We began with a 120-residue nanobody set against a bacterial polymerase beta nucleotidyltransferase domain-containing protein, or possibly one domain of it. Every structure and every change in binding here was a computer's prediction, and none was measured.

The target sequence: MNKKRQILSALESYFIHKAEIYHIDMVFLYGSWAAGLPKIESDVDIAVVFDKEMGREELFEIITTLSLELTNLLKIETDVLYIDEEFSKPMLYYNAIVHGVPVYIKSFTRYVDKRLYAIYQMEDFSIFGSRWQAEILERRMEKLNKVNSQEPEDRIQEPE

The starting nanobody: EVQLVESGGGLVQPGGSLRLSCTTSTSSIILNAAGWYRQAPGKQRELVASIMLIGTTRYADSMKGRFTISRDNARNTVFLEMNNLTTEDTAVYYCNANFLLDSGLSDMYWGQGTQVTVSS

Predicted complex (target, then binder):
Amino acid sequence: MNKKRQILSALESYFIHKAEIYHIDMVFLYGSWAAGLPKIESDVDIAVVFDKEMGREELFEIITTLSLELTNLLKIETDVLYIDEEFSKPMLYYNAIVHGVPVYIKSFTRYVDKRLYAIYQMEDFSIFGSRWQAEILERRMEKLNKVNSQEPEDRIQEPE
Amino acid sequence: EVQLVESGGGLVQPGGSLRLSCTTSTSSIILNAAGWYRQAPGKQRELVASIMLIGTTRYADSMKGRFTISRDNARNTVFLEMNNLTTEDTAVYYCNANFLLDSGLSDMYWGQGTQVTVSS
Repeated sequence: MNKKRQILSALESYFIHKAEIYHIDMVFLYGSWAAGLPKIESDVDIAVVFDKEMGREELFEIITTLSLELTNLLKIETDVLYIDEEFSKPMLYYNAIVHGVPVYIKSFTRYVDKRLYAIYQMEDFSIFGSRWQAEILERRMEKLNKVNSQEPEDRIQEPE
Repeated sequence: EVQLVESGGGLVQPGGSLRLSCTTSTSSIILNAAGWYRQAPGKQRELVASIMLIGTTRYADSMKGRFTISRDNARNTVFLEMNNLTTEDTAVYYCNANFLLDSGLSDMYWGQGTQVTVSS
């Protein structure tokens, strides 16, 4: 079993027991370990979403405790990133949530929704070029040109 | 180009059982996390059950005791065993799964759905 798989399994086992105590909704492994490119002294990078609002002091205590306990468990320096509800660092959170590996999920629906939210925040953060405008124009053109449509459609499905 | 394919749906009488499967033929990727959703006509899609890498499961409260999610890692397959079905279980069932890719990153995929119809 490679080191990444060992880390993933240890993280899931740890958070099964600890997530409720710390009010954790979901946890991601990201950074070099997630990408499979760690160096010998690479830190383990963990991102955490909580399932309730936390006071600043409580948040600091939990983040510090997680970092210390996970460092001891993994024998690798472990950094813990808090993902705030206001999504103040959208590029960093996108990398953790979308490209990272989920290792604990309390609610699969909230995970899917948070992932979608991260994608939308990243697109809003990026400077729009003509592509966004072209897509808006295409949708408007499609609405105007549907006079000849033979199919009534109402499917609503969304993912891609 | 990962494709998830659900199977095992069909027509069943009330009180019956079905076993849904969700799988991919893509090799060299690892099933990390998955969930089963369902959507009845005119209703919102709802989570039924989810399962994580080492087998941790969670169930929606309304499904407790009748449905079981499980996984076969050798085949990259997730199952949903549904017992004691009623007409309220009639829906299209969708699989959603996160895979660890060869690149080292992860990605998420939806299946196309399989119809379950419970009627006498």

Numbering ran sequentially along each chain, not by an antibody scheme. The nanobody's CDR2 lay along a target helix, where binder L53, I54 and T56 all hydrogen-bonded to target E12. Binder Y37, L47, S50 and N96 gathered around target F108. CDR3 reached over target V101 and P102, and its D107 formed a salt bridge with target R115.

Each candidate was made from the best design so far, the reference, and compared with it. All mutations were in the nanobody.

## Candidate 1: positions 32 and 58

The first candidate combined N32->Y in CDR1 with R58->G in CDR2, and the model found it far less likely to bind. N32 had hydrogen-bonded to the backbone of target P102, while R58 had lain against target K106 and bonded to its backbone. The mutant could not be placed reliably. A bulky tyrosine may not have fitted, or glycine may have given up a useful anchor. Neither mutation was kept.

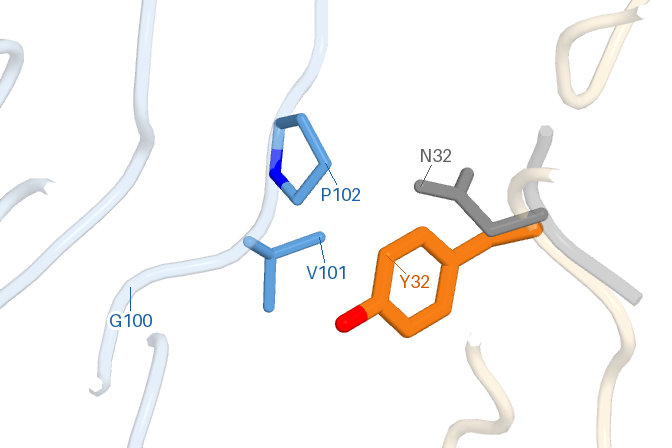
Binder N32->Y is shown near target G100, V101 and P102, with the old side chain gray, the new one orange and the target's residues blue. The close-ups each come from a single predicted structure, whose polar contacts are dashed; the description keeps to bonds found in a majority of the models.

## Candidate 2: position 52

M52->L, in CDR2, was expected to reduce affinity. Methionine had rested on target V103, Y104 and I105. The shorter, branched leucine kept I105 and touched E12, but lost the other strand residues. That thinner coverage may have mattered in this setting, and the starting design remained the reference.

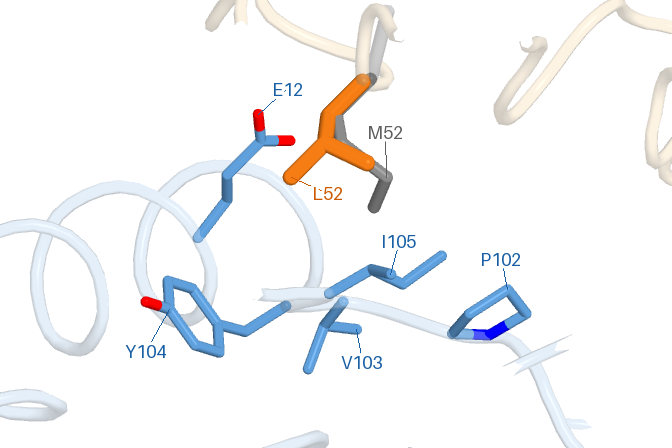
Binder M52->L is shown with target E12 and P102 through I105.

## Candidate 3: positions 34 and 55

Next came A34->M in CDR1 with G55->K in CDR2, a pair predicted to reduce affinity sharply. Binder A34 had only grazed target F108, as G55 had target E12, and the model gave no trustworthy complex afterward. Methionine may have crowded its neighbors, or the loop may have needed glycine's freedom to turn. Both mutations were dropped.

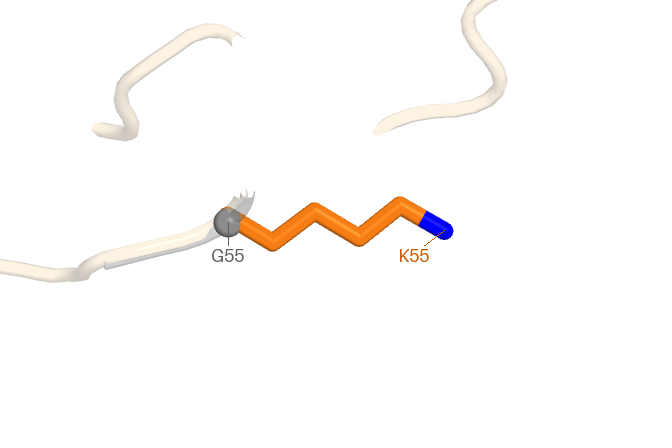
Binder G55->K is shown laid onto the reference pose, with no target residue close enough to be drawn.

## Candidate 4: position 35

With G35->H in CDR1, binding became much less likely, by the model. The glycine had made only glancing contact with target F108, and the mutant's placement was uncertain. Since this mutation came alone, the loss belonged to it, probably because there was no room for a ring beside F108 and the binder residues around it. The glycine stayed.

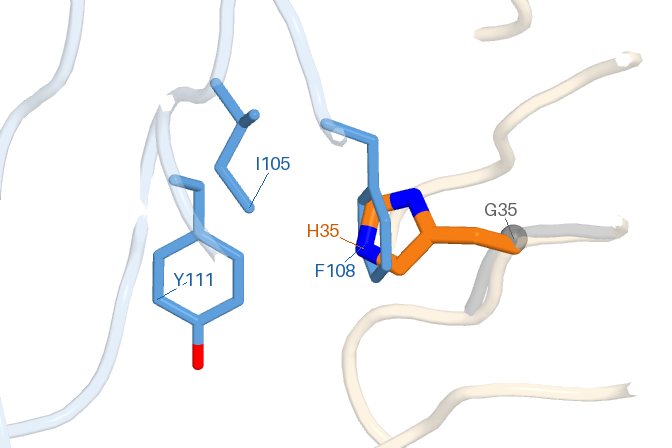
Binder G35->H is shown laid onto the reference pose, near target I105, F108 and Y111.

## Candidate 5: positions 50 and 53

Pairing S50->D with L53->A, both in CDR2, brought a large drop in expected affinity. S50 had sat against target F108, while L53 had touched target L8 and bonded through its backbone to E12. No dependable arrangement emerged for the mutant. Burying a charge against an aromatic ring could have been costly, as could trimming away a hydrophobic contact. The pair was set aside.

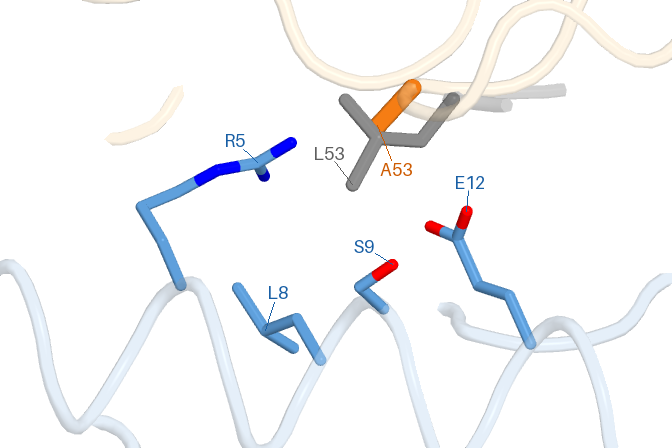
Binder L53->A is shown with target R5, L8, S9 and E12.

## Candidate 6: position 100

L100->I, in CDR3, was expected to enhance affinity greatly. Leucine and isoleucine both rested on target V101, so the contacts alone did not explain the gain. Isoleucine branches closer to the backbone, which may have steadied the loop or fitted the valine more snugly. This candidate became the reference.

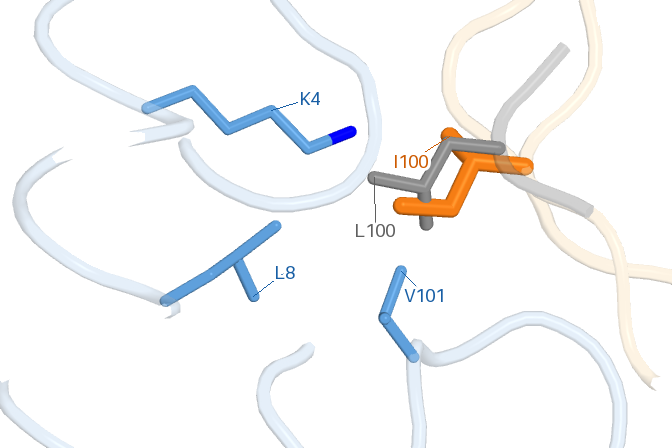
Binder L100->I is shown with target K4, L8 and V101.

## Candidate 7: position 98

The model judged N98->P, also in CDR3, far less likely to bind. Asparagine had touched target P102 and hydrogen-bonded to target Y111. Proline, which cannot make that bond, leaned on Y111 and R115 instead, and the nanobody shifted.

Binder I54 picked up target L8, and binder I100 reached target H99. But binder N32 lost its bond to the P102 backbone, and L53 lost its hold on both L8 and E12. The rigid proline seemed to have disturbed all the CDRs, and it was not kept.

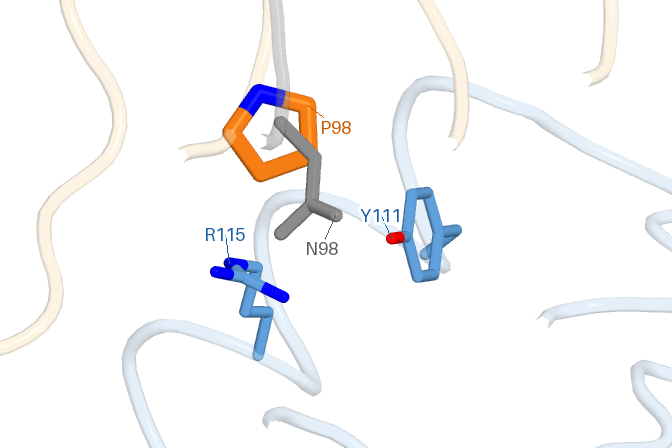
Binder N98->P is shown near target Y111 and R115, with the old binder laid onto the new pose.

## Candidate 8: position 104

G104->S, further along CDR3, lowered the predicted affinity. The glycine's backbone had hydrogen-bonded to target K4, whereas serine made a backbone-to-backbone bond with target A35, and the pose moved. Binder L101 took over the bond to K4, and binder I100 met target L8.

In exchange, binder Y37 lost a hydrogen bond to target T109, N98 lost its bond to Y111, and L53 left L8. Glycine may have allowed a loop shape that a side chain disfavored, and the reference retained it.

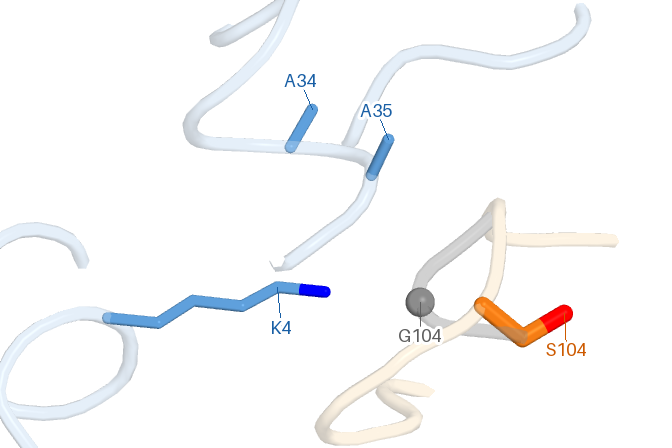
Binder G104->S is shown with target K4, A34 and A35.

## Candidate 9: positions 29 and 52

This candidate joined I29->V in CDR1 to M52->L in CDR2, and it was more likely to bind, by the model. Neither residue at position 29 touched the target steadily. Leucine at 52 again gave up target V103 and gained E12, but this time it held Y104 as well as I105.

Remember that M52->L alone had been unfavorable, before L100->I was present. Perhaps leucine sat better in these new surroundings, or perhaps the valine helped indirectly. Neither could be credited separately, and both went into the new reference.

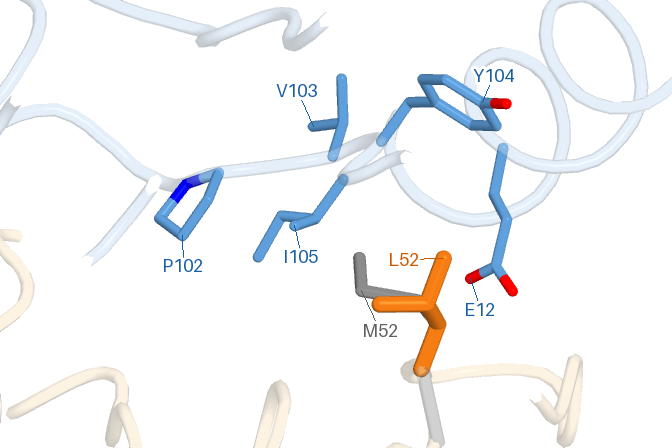
Binder M52->L is shown beside target E12, P102, V103, Y104 and I105.

## Candidate 10: positions 30 and 108

Expected affinity fell steeply with I30->T in CDR1 and M108->Y in CDR3. I30 had just brushed target R5, while binder M108 had nestled against target Y111, V112 and R115. The model could not settle on a placement for the mutant. A stiff aromatic ring may have fitted that helix less well than flexible methionine, though the threonine could not be cleared of blame. Neither went forward.

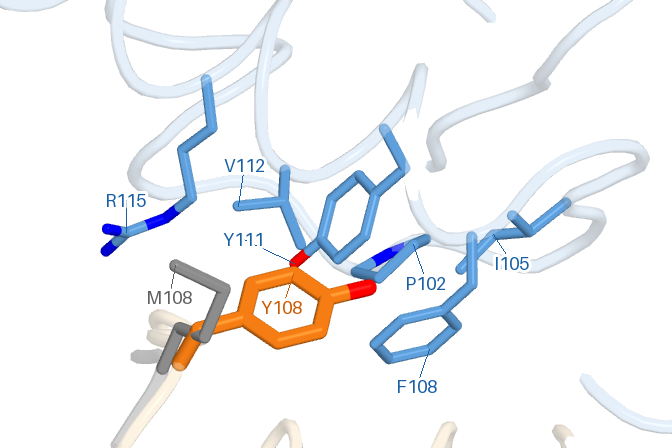
Binder M108->Y is shown laid onto the reference pose, near target F108, Y111, V112 and R115.

## Candidate 11: position 56

T56->S, in CDR2, made the nanobody less likely to bind, by the model. Like threonine, serine hydrogen-bonded to target E12 and touched I16, although binder Y37, elsewhere, lost its bond to the backbone of target T109. The local contacts offered little explanation. Threonine's extra methyl may have filled the space beside I16 better, and it stayed.

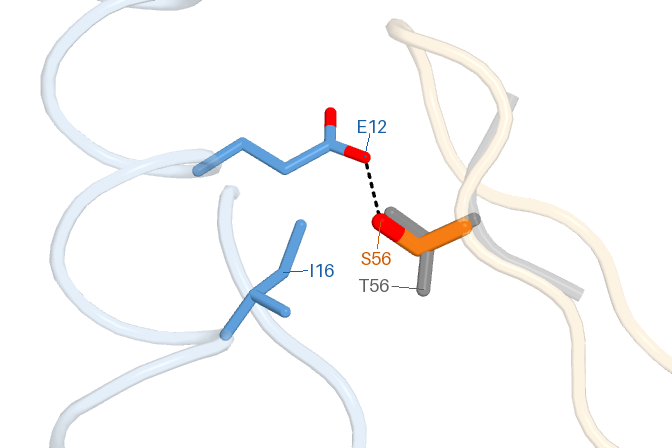
Binder T56->S is shown with target E12 and I16.

## Candidate 12: position 96

N96->A, at the base of CDR3, was expected to enhance affinity. Both residues lay against target F108, so no new contact accounted for it. A plausible reading was that a small nonpolar group suited the ring better than an amide, which pays a price for leaving water. The alanine was carried into the new reference.

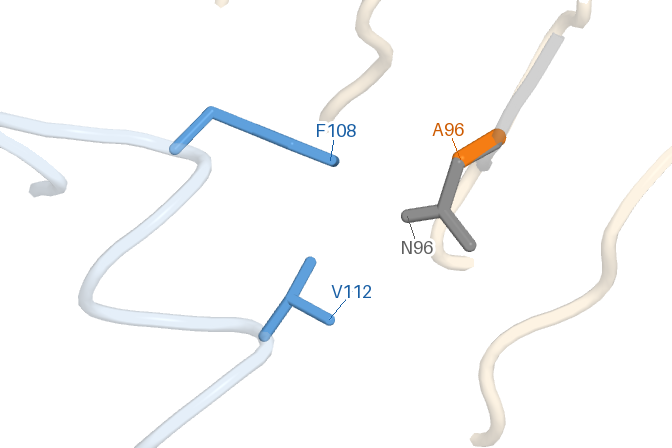
Binder N96->A is shown with target F108 and V112.

## Candidate 13: positions 30 and 54

Together, I30->F in CDR1 and I54->T in CDR2 left predicted affinity about the same. Position 30 traded target M1 for R5, while binder L53 lost its own contact with R5. At 54, threonine kept target S9 and E12 and the backbone bond to E12, and added a further hydrogen bond to that glutamate, but no longer reached S13 or I16. Polar gains may have offset lost packing, and the reference stood.

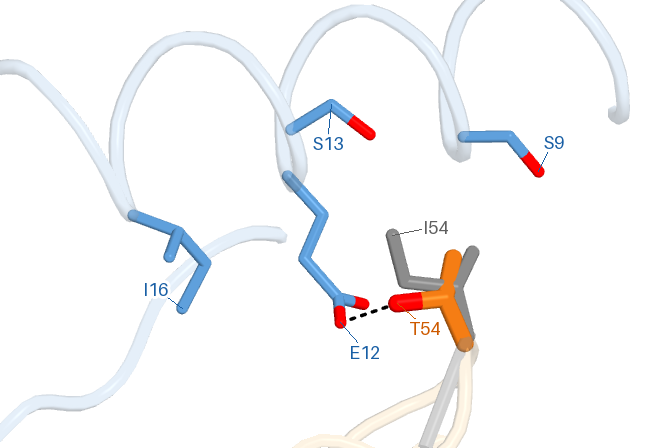
Binder I54->T is shown with target S9, E12, S13 and I16.

## Candidate 14: position 53

L53->Y, in CDR2, made little difference to the modelled likelihood of binding. Tyrosine preserved the contact with target L8 and the backbone bond to E12. It let go of target R5, which binder I30 picked up. The position apparently had room for a ring without profiting from it, so leucine remained.

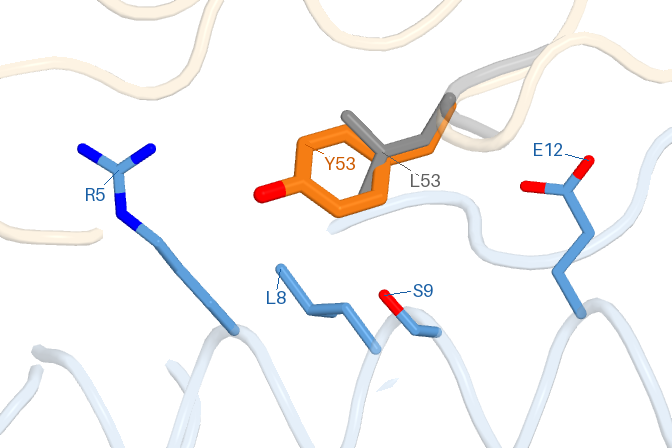
Binder L53->Y is shown with target R5, L8, S9 and E12.

## Candidate 15: positions 58 and 104

R58->D in CDR2, combined with G104->K in CDR3, was expected to reduce affinity severely. The arginine had bonded to the backbone of target K106, and the glycine's backbone to target K4. No convincing complex was found for the mutant. Short, acidic aspartate could hardly replace arginine as a hydrogen-bond donor, while lysine may have strained the loop or been repelled by K4. Their shares could not be separated, and neither was kept.

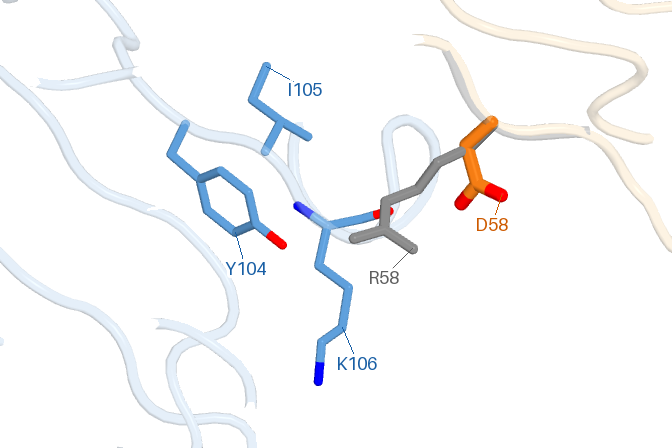
Binder R58->D is shown laid onto the reference pose, near target Y104, I105 and K106.

## The final design

The best design overall was candidate 12, carrying I29->V, M52->L, N96->A and L100->I. By the model, it was far more likely to bind than the start, and its interface was predicted with confidence.

Its sequence: EVQLVESGGGLVQPGGSLRLSCTTSTSSVILNAAGWYRQAPGKQRELVASILLIGTTRYADSMKGRFTISRDNARNTVFLEMNNLTTEDTAVYYCAANFILDSGLSDMYWGQGTQVTVSS

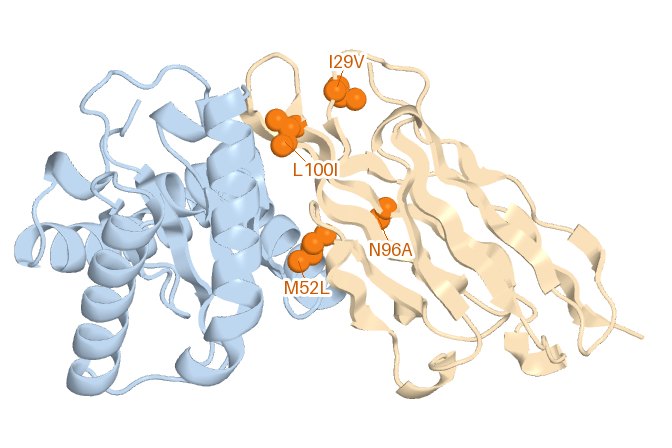
The whole final complex is shown with the target pale blue, the binder pale orange, and the side chains at I29->V, M52->L, N96->A and L100->I as orange spheres.

So what did this target want? Around its F108, the predictions favored a close, uncharged surround of binder Y37, L47 and S50, with alanine at 96 and glycine at 35. Against target V101 they favored isoleucine at binder position 100. Along the helix bearing target E12, they favored backbone bonds from 53 and 54, a large side chain at 53, and threonine over serine at 56. Leucine at 52 was favored only alongside other mutations.

The favored design also kept the polar anchors of binder N32, R58, N98 and D107, with M108 against the helix bearing target V112, though of these only N98 was changed alone. The predictions argued against a ring at 35, proline at 98 and replacing G104. More tentatively, since these mutations came in pairs, they discouraged bulk at 32, 34 and 108, charge at 50 and 55, and losing R58.